# Fitting a nanobody to a pyocin S6 family immunity protein

The target is a pyocin S6 family toxin immunity protein from the Pseudomonas syringae group. Its binding site mixes hydrophobic side chains, exposed backbone and acidic residues, so a binder must cover nonpolar surface while leaving nearby polar groups with partners or access to water. All structures and binding effects here are computed, and none is measured.

Target sequence: MAERHRNTVEVIFLSISGFYSDSWDDSLQYEGDITQELEPGVLAAMGWASMQHVPPDEHILTADQVKAVMKILGDPVRNDLVYYIGASVKRIPLPS

Starting nanobody: QVQLQESGGGSVQPGGSLTLSCAASGYTKGILLMGWFRQAPGKENEGVAAIQVNIGTTTYADSVKGRFTISRDNAKDTVYLRMNSLKPEDTAIYYCASLLRLSLGGEWQWYWGQGTQVTVSS

The predicted pose of the binder on its target:
């Protein structure tokens, strides 16, 4: 697996995560990788003109941003979570 | 589903140029990356060039850097491969490919065109 990095492509896309807001439990409670179809709407909800304007670190969503983004994604808002959004980098295997 | 249609292949002399085109149709809104692969006789399939749709970042195989340029026309869902200074070792079938997901949380999948022949010989 790791020895095959030369046969991968690196891609960048938006990802959203959610964690408990007031808990010792730091495990991931929500994860959504934003599809290309939904990306423009999610960027607009965050006030970002393009992927180039996404902050390099994860960004906390405001309550209004969570409502807007979750409506786009079709998922319920969880009031016990703090949501973060940012650019994710992933290595995808090249087809053989 | 996504359909990819290549065009622009042909025969040229060494040092010549060709431009390949790949038009995507169907569910194109999910495409994250489009690119070109090639397979020469007796060789394994090789990635040539790719462009990530949302950020415009391009990547190239070392063997084609400085000679090939990938670009995209967002309005037409079409990518181009401009191939300059062609060499006999560039002879291959060139395939367009796209990387996409059909749904949130779904698997990343590759879709392929039919291929177009490029032949570089004197």
């Amino acid at each position: 697996m790791a020895e095959r990095h030369r046969n991968t492509v690196e891609v960048i896309f938006l990802s959203i995560s959610g964690f408990y807001s007031d808990s010792w439990d730091d495990s991931l409670q929500y994860e959504g990788d934003i599809t290309q179809e939904l990306e423009p709407g999610v960027l607009a909800a965050m006030g970002w003109a393009s992927m180039q304007h996404v902050p390099p670190d994860e960004h906390i969503l405001t309550a209004d941003q969570v409502k807007a983004v979750m409506k786009i994604l079709g998922d319920p808002v969880r009031n016990d979570l703090v949501y973060y959004i940012g650019a994710s980098v992933k290595r995808i295997p090249l087809p053989s | 589903q996504v359909q990819l249609q290549e065009s622009g292949g042909g025969s040229v002399q060494p040092g010549g140029s060709l431009t390949l085109s790949c038009a995507a149709s169907g569910y194109t809104k999910g495409i994250l990356l489009m690119g070109w692969f090639r397979q020469a006789p007796g060789k394994e399939n090789e990635g040539v060039a790719a462009i990530q749709v949302n950020i415009g970042t391009t990547t190239y195989a070392d063997s084609v850097k400085g000679r090939f340029t990938i670009s995209r026309d967002n309005a037409k869902d079409t990518v181009y491969l401009r191939m300059n200074s062609l060499k006999p070792e560039d002879t291959a079938i060139y395939y367009c490919a796209s990387l996409l997901r059909l749904s949130l949380g779904g698997e990343w999948q590759w879709y392929w065109g039919q291929g177009t022949q490029v032949t570089v010989s004197s």

Residues are numbered sequentially along each chain, without antibody numbering. Target residues are labelled as such, and all others belong to the binder. Each mutant is built on the running best and compared with it.

## 1. Y27R

Y27, in CDR1, packs against target E37 and hydrogen bonds to it. Here is the call for Y27R: predicted binding is flat, so the starting design stays. Despite its complementary charge, arginine only grazes the glutamate, and some distant CDR3 contacts drop away.

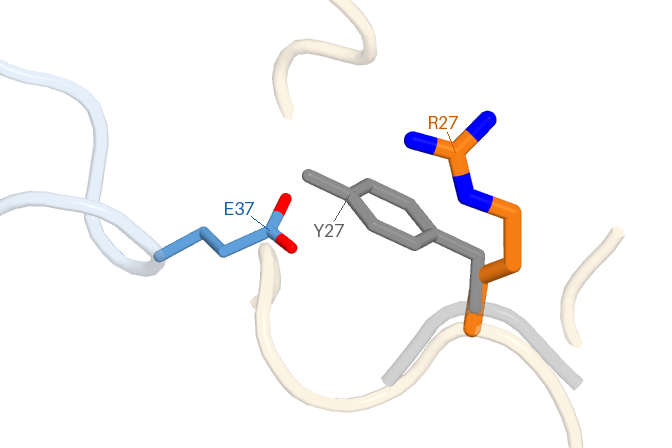
Y27R beside target E37, with the old side chain gray, the new one orange and target residues blue. Each close-up shows one of several predicted models, with close polar atoms joined by dashes; the discussion ignores those that don't recur across predictions.

## 2. L33E

L33, in CDR1, lightly touches target V9 and V11. Following L33E, predicted affinity decreases. The mutant has no reliable modelled pose, but placing a carboxylate beside these valines probably costs hydration and offers little in return.

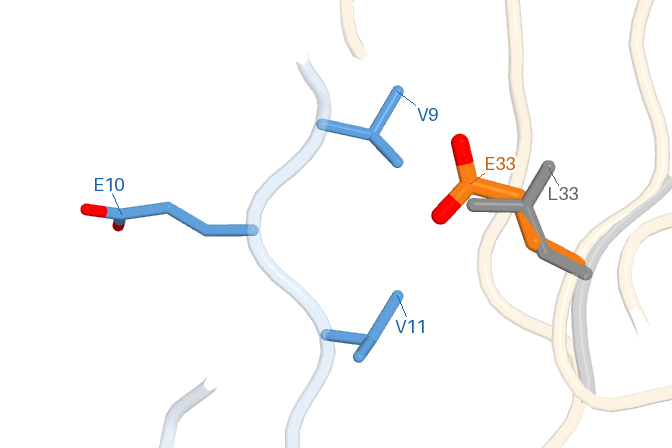
L33E with target V9, E10 and V11.

## 3. Y27F

Y27F removes the hydroxyl from the ring that rests on target E37. This mutant is predicted to bind about as well as the running best. Phenylalanine loses the hydrogen bond and hardly reaches the glutamate, which suggests that this contact contributes little.

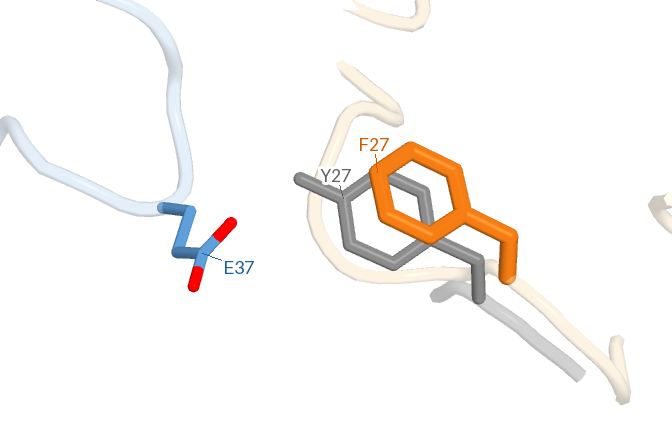
Y27F beside target E37.

## 4. L33W and N54R

L33 skims target V9 and V11. N54, in CDR2, hydrogen bonds to target E39 and the target I12 backbone, and packs against target Q36, E39 and M51. Predicted binding for the pair is sharply down. No trustworthy pose emerges. Both replacements are larger and may crowd the interface, though their effects cannot be separated.

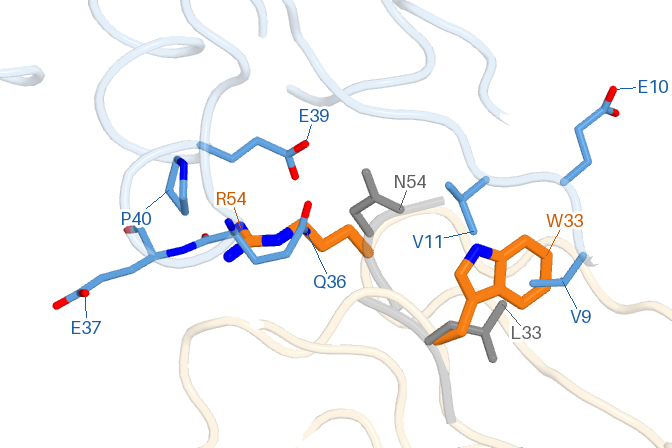
N54R and L33W laid onto the earlier design's pose, near target V9, V11, Q36 and E39.

## 5. Y27N and I31V

Both changes shrink CDR1 side chains: Y27 bonds to target E37, and I31 brushes target Q36. Predicted affinity is maintained. N27 makes no lasting contact and V31 still brushes the glutamine, so neither original side chain appears essential.

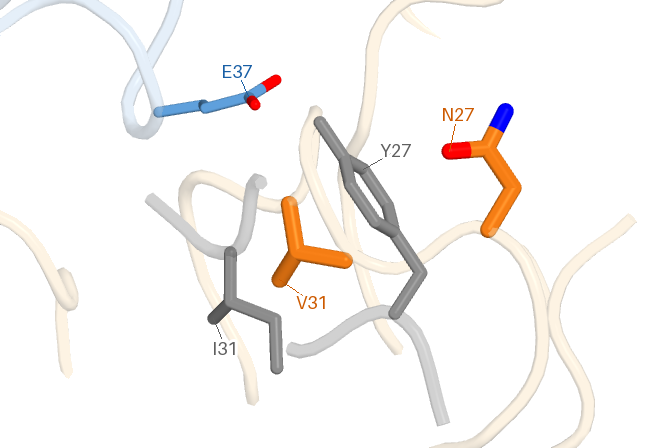
Y27N and I31V, with target E37.

## 6. Q52M and W108V

Q52, in CDR2, lies against target V11 and I12 and hydrogen bonds to the latter's backbone. W108, in CDR3, covers target F13 and I92. The double mutant is expected to be less able to bind, and its placement is uncertain. Methionine cannot reproduce the amide's hydrogen bond and valine covers far less surface than tryptophan, so either could be responsible.

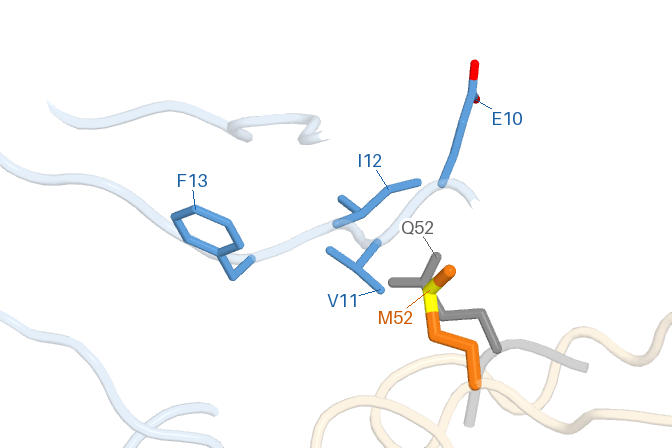
Q52M with target E10, V11, I12 and F13.

## 7. L32V and W110I

L32, in CDR1, contacts target V11 and Q36. W110, in CDR3, packs against target V9, L94 and P95 and hydrogen bonds to the target P93 backbone. The call for these changes is that predicted binding goes down. The complex cannot be modelled with confidence. Shorter side chains may leave gaps, and isoleucine lacks the indole NH, but neither change is tested alone.

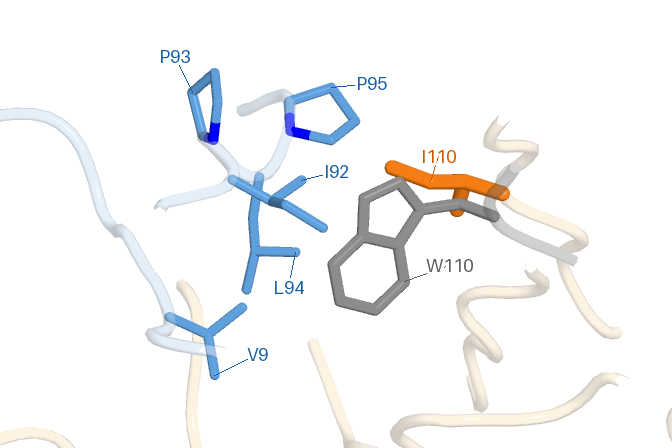
W110I with target V9, I92, P93, L94 and P95.

## 8. L32H

L32H puts a polar ring where leucine meets target V11 and Q36. Predicted affinity increases, and this mutant becomes the running best. H32 packs against target V11 and F13 and hydrogen bonds to the target I12 backbone, while W108 now reaches target V11. Histidine plausibly suits a spot where nonpolar side chains flank exposed backbone, although the gain may also come from its neighbors shifting.

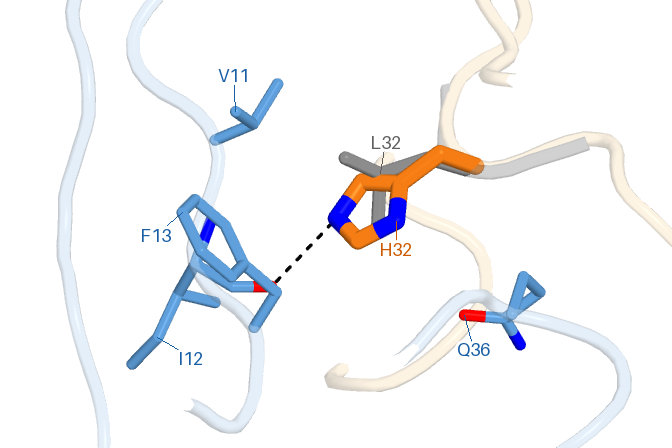
L32H with target V11, I12, F13 and Q36.

## 9. R101L

R101, in CDR3, forms a salt bridge with target D33 and hydrogen bonds to the backbone of target D33 and I34. R101L is predicted to leave the binder better able to bind, and it is carried forward. Leucine packs against target D33 and T35, and H32 gains a hydrogen bond to target Q36. Arginine's polar contacts may have barely repaid the cost of shedding water, making simple packing the better trade.

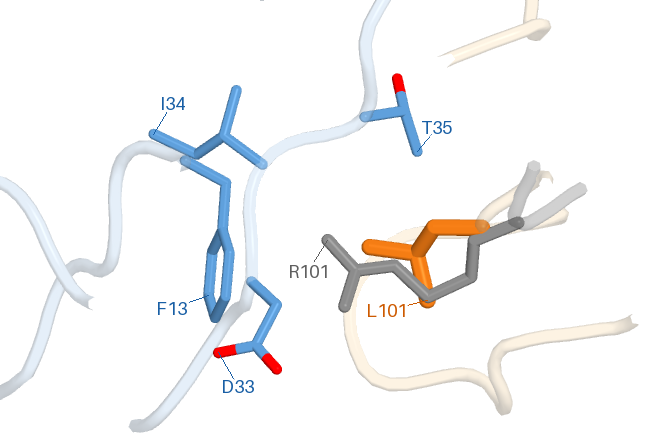
R101L with target F13, D33, I34 and T35.

## 10. N54A

N54 hydrogen bonds to both target E39 and the target I12 backbone, and leans on target M51. For N54A, predicted binding is down by a large margin. Alanine makes only glancing contact with target Q36 and E39, and neighboring I55 loses its backbone hydrogen bond to target Q52. The small amide likely both satisfies polar groups and holds CDR2 in place.

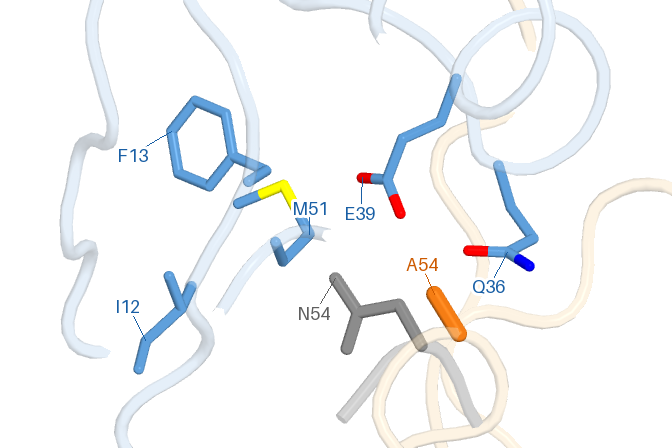
N54A with target I12, Q36, E39 and M51.

## 11. W108F

W108 lies across target V11, F13 and I92. With W108F, predicted affinity decreases steeply. Phenylalanine touches the same residues and target K90 as well, while L104 loses contact with target I34. These contacts do not explain so large a drop; the broader indole may fill the space better or support the shape of CDR3.

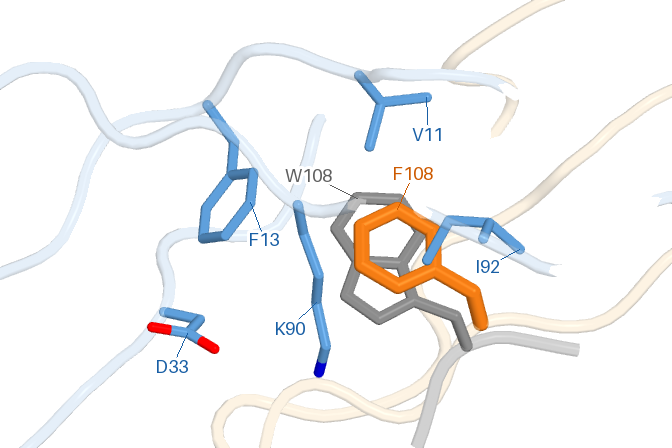
W108F with target V11, F13, K90 and I92.

## 12. Y27R and Q109R

Y27 still packs and hydrogen bonds against target E37, whereas Q109, in CDR3, has no stable target contact. The double mutant is expected to bind better and becomes the running best. R27 now forms a salt bridge with target E37, and R109 makes no stable contact. New hydrogen bonds link the G30 backbone to target E37 and the L104 backbone to that of target D33.

Added positive charge may suit this acidic surface. However, Y27R alone made no predicted difference in the starting design and Q109R is never isolated, so neither can take the credit.

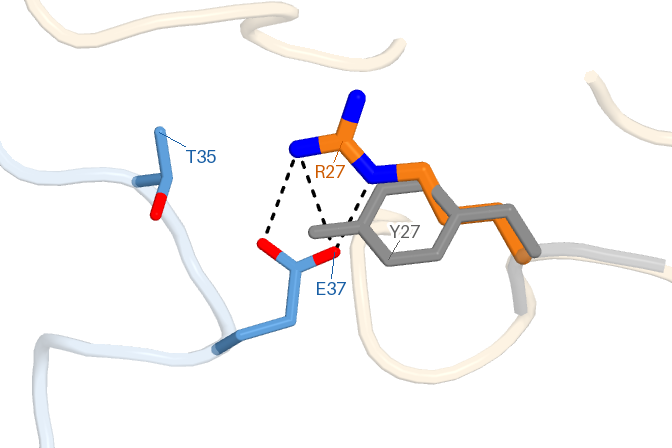
Y27R with target T35 and E37.

## 13. L99I

L99, in CDR3, packs against target I92. The computed call for L99I is that binding is down. Isoleucine keeps that contact, but H32 leaves target V11 and L104 loses its backbone bond to target D33, while other contacts appear. Branching closer to the backbone may nudge the loops into a poorer fit.

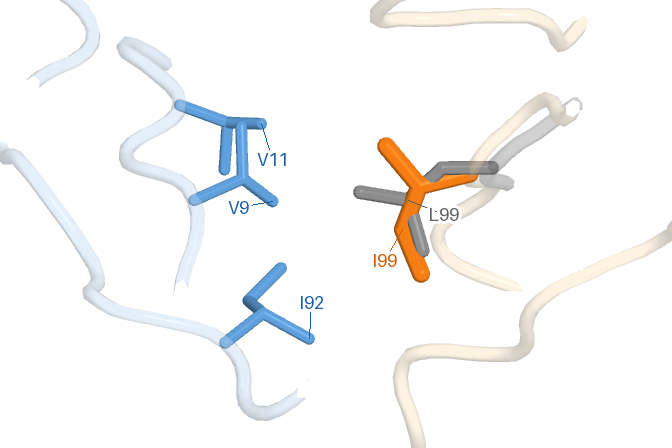
L99I with target V9, V11 and I92.

## 14. G30S and L101N

G30, in CDR1, hydrogen bonds through its backbone to target E37, and L101 rests on target D33 and T35. Predicted affinity decreases with the two changes. S30 loses the hydrogen bond, and N101 only skims target D33, I34 and T35. Serine may disfavor a backbone shape open to glycine, or asparagine may pack less well than leucine; the pair leaves this unresolved.

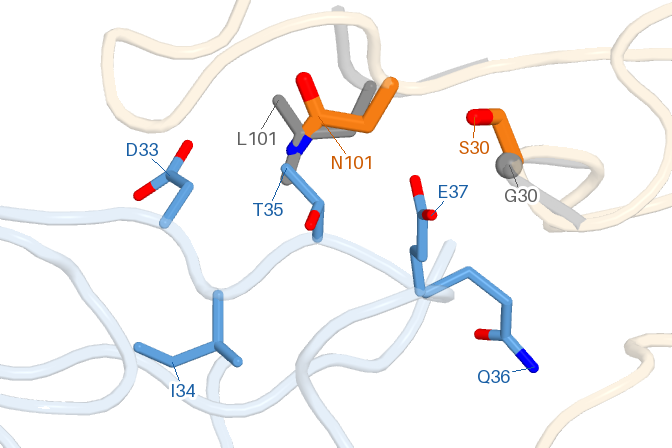
L101N and G30S with target D33, I34, T35, Q36 and E37.

## 15. H32L

H32 packs against target V11 and F13 and hydrogen bonds to target Q36 and the target I12 backbone. Restoring leucine is predicted to leave the binder just as able to bind, so the running best keeps histidine. L32 contacts target V11 and Q36, while Q52 adds packing on target I12 and N54 on target Q36. That packing may offset the lost hydrogen bonds, and histidine's earlier advantage seems to depend on the surrounding sequence.

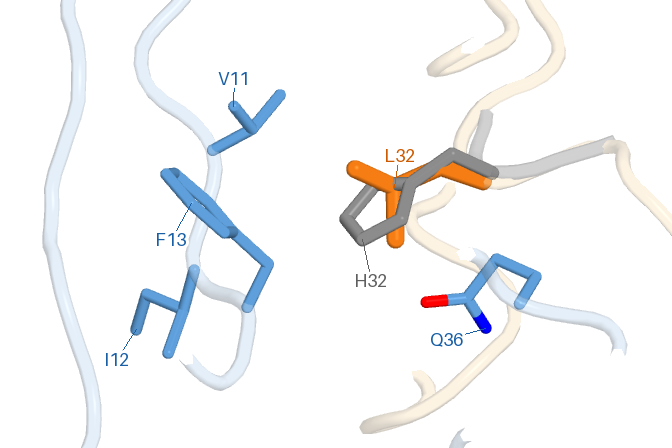
H32L with target V11, I12, F13 and Q36.

## 16. W108F

In the current running best, W108 covers target V11, F13, K90 and I92. Here the call for W108F is that predicted binding is far down. Phenylalanine again reaches all the same residues, so the contacts offer no explanation. A large loss in two backgrounds suggests that the size or shape of the indole matters.

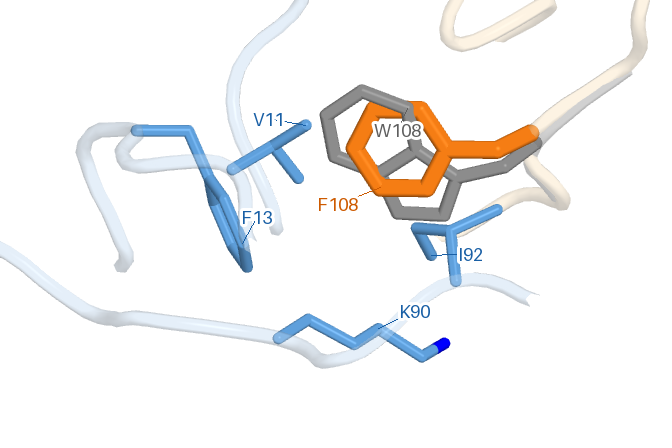
W108F with target V11, F13, K90 and I92.

## 17. H32L and I55V

H32 bonds to target I12 and Q36. I55, in CDR2, packs against target I12, M51 and Q52, with a backbone hydrogen bond to the last. Predicted affinity is maintained, and the running best stands. L32 returns to target V11 and Q36. V55 retains only the target M51 packing and the backbone bond, suggesting that isoleucine's extra reach is dispensable here.

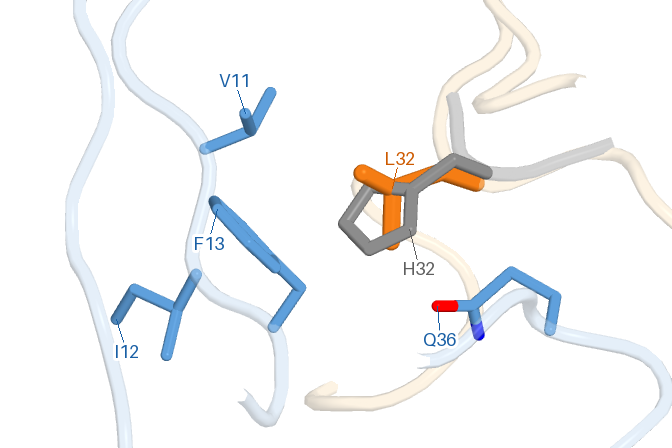
H32L with target V11, I12, F13 and Q36.

## The best design and what the target wants

The best design is mutant 12, carrying Y27R, L32H, R101L and Q109R. It is predicted to bind far better than the start, with a confidently modelled interface.

Final sequence: QVQLQESGGGSVQPGGSLTLSCAASGRTKGIHLMGWFRQAPGKENEGVAAIQVNIGTTTYADSVKGRFTISRDNAKDTVYLRMNSLKPEDTAIYYCASLLLLSLGGEWRWYWGQGTQVTVSS

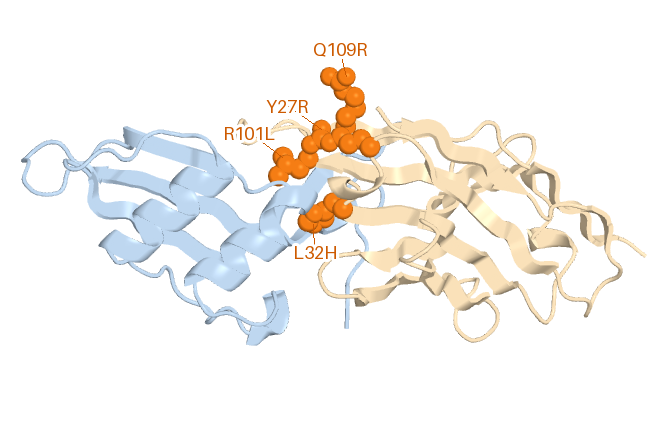
The final complex, with the target pale blue, the binder pale orange and side chains that differ from the start as orange spheres.

The predictions favor broad hydrophobic cover over target V9, V11, F13 and I92 through P95. Tryptophan at 108 has the firmest support, and leucine is preferred to isoleucine at 99. W110 extends that cover, although it is only changed in combination.

Exposed target backbone calls for well-placed polar groups. N54 is the clearest case, linking target I12 and E39, while Q52 also bonds to target I12. Position 32 accepts histidine or leucine in the final background.

Acidic target residues do not always need a charged partner. Leucine is favored over arginine at 101, beside target D33. Position 27, beside target E37, tolerates varied side chains, and arginine there is favored only in the mutant that also has R109.

The predictions argue against glutamate at 33, alanine at 54 and phenylalanine at 108, and caution against the paired changes that enlarge 33 and 54, replace 52 and 108, shrink 32 and 110, or make 30 and 101 polar.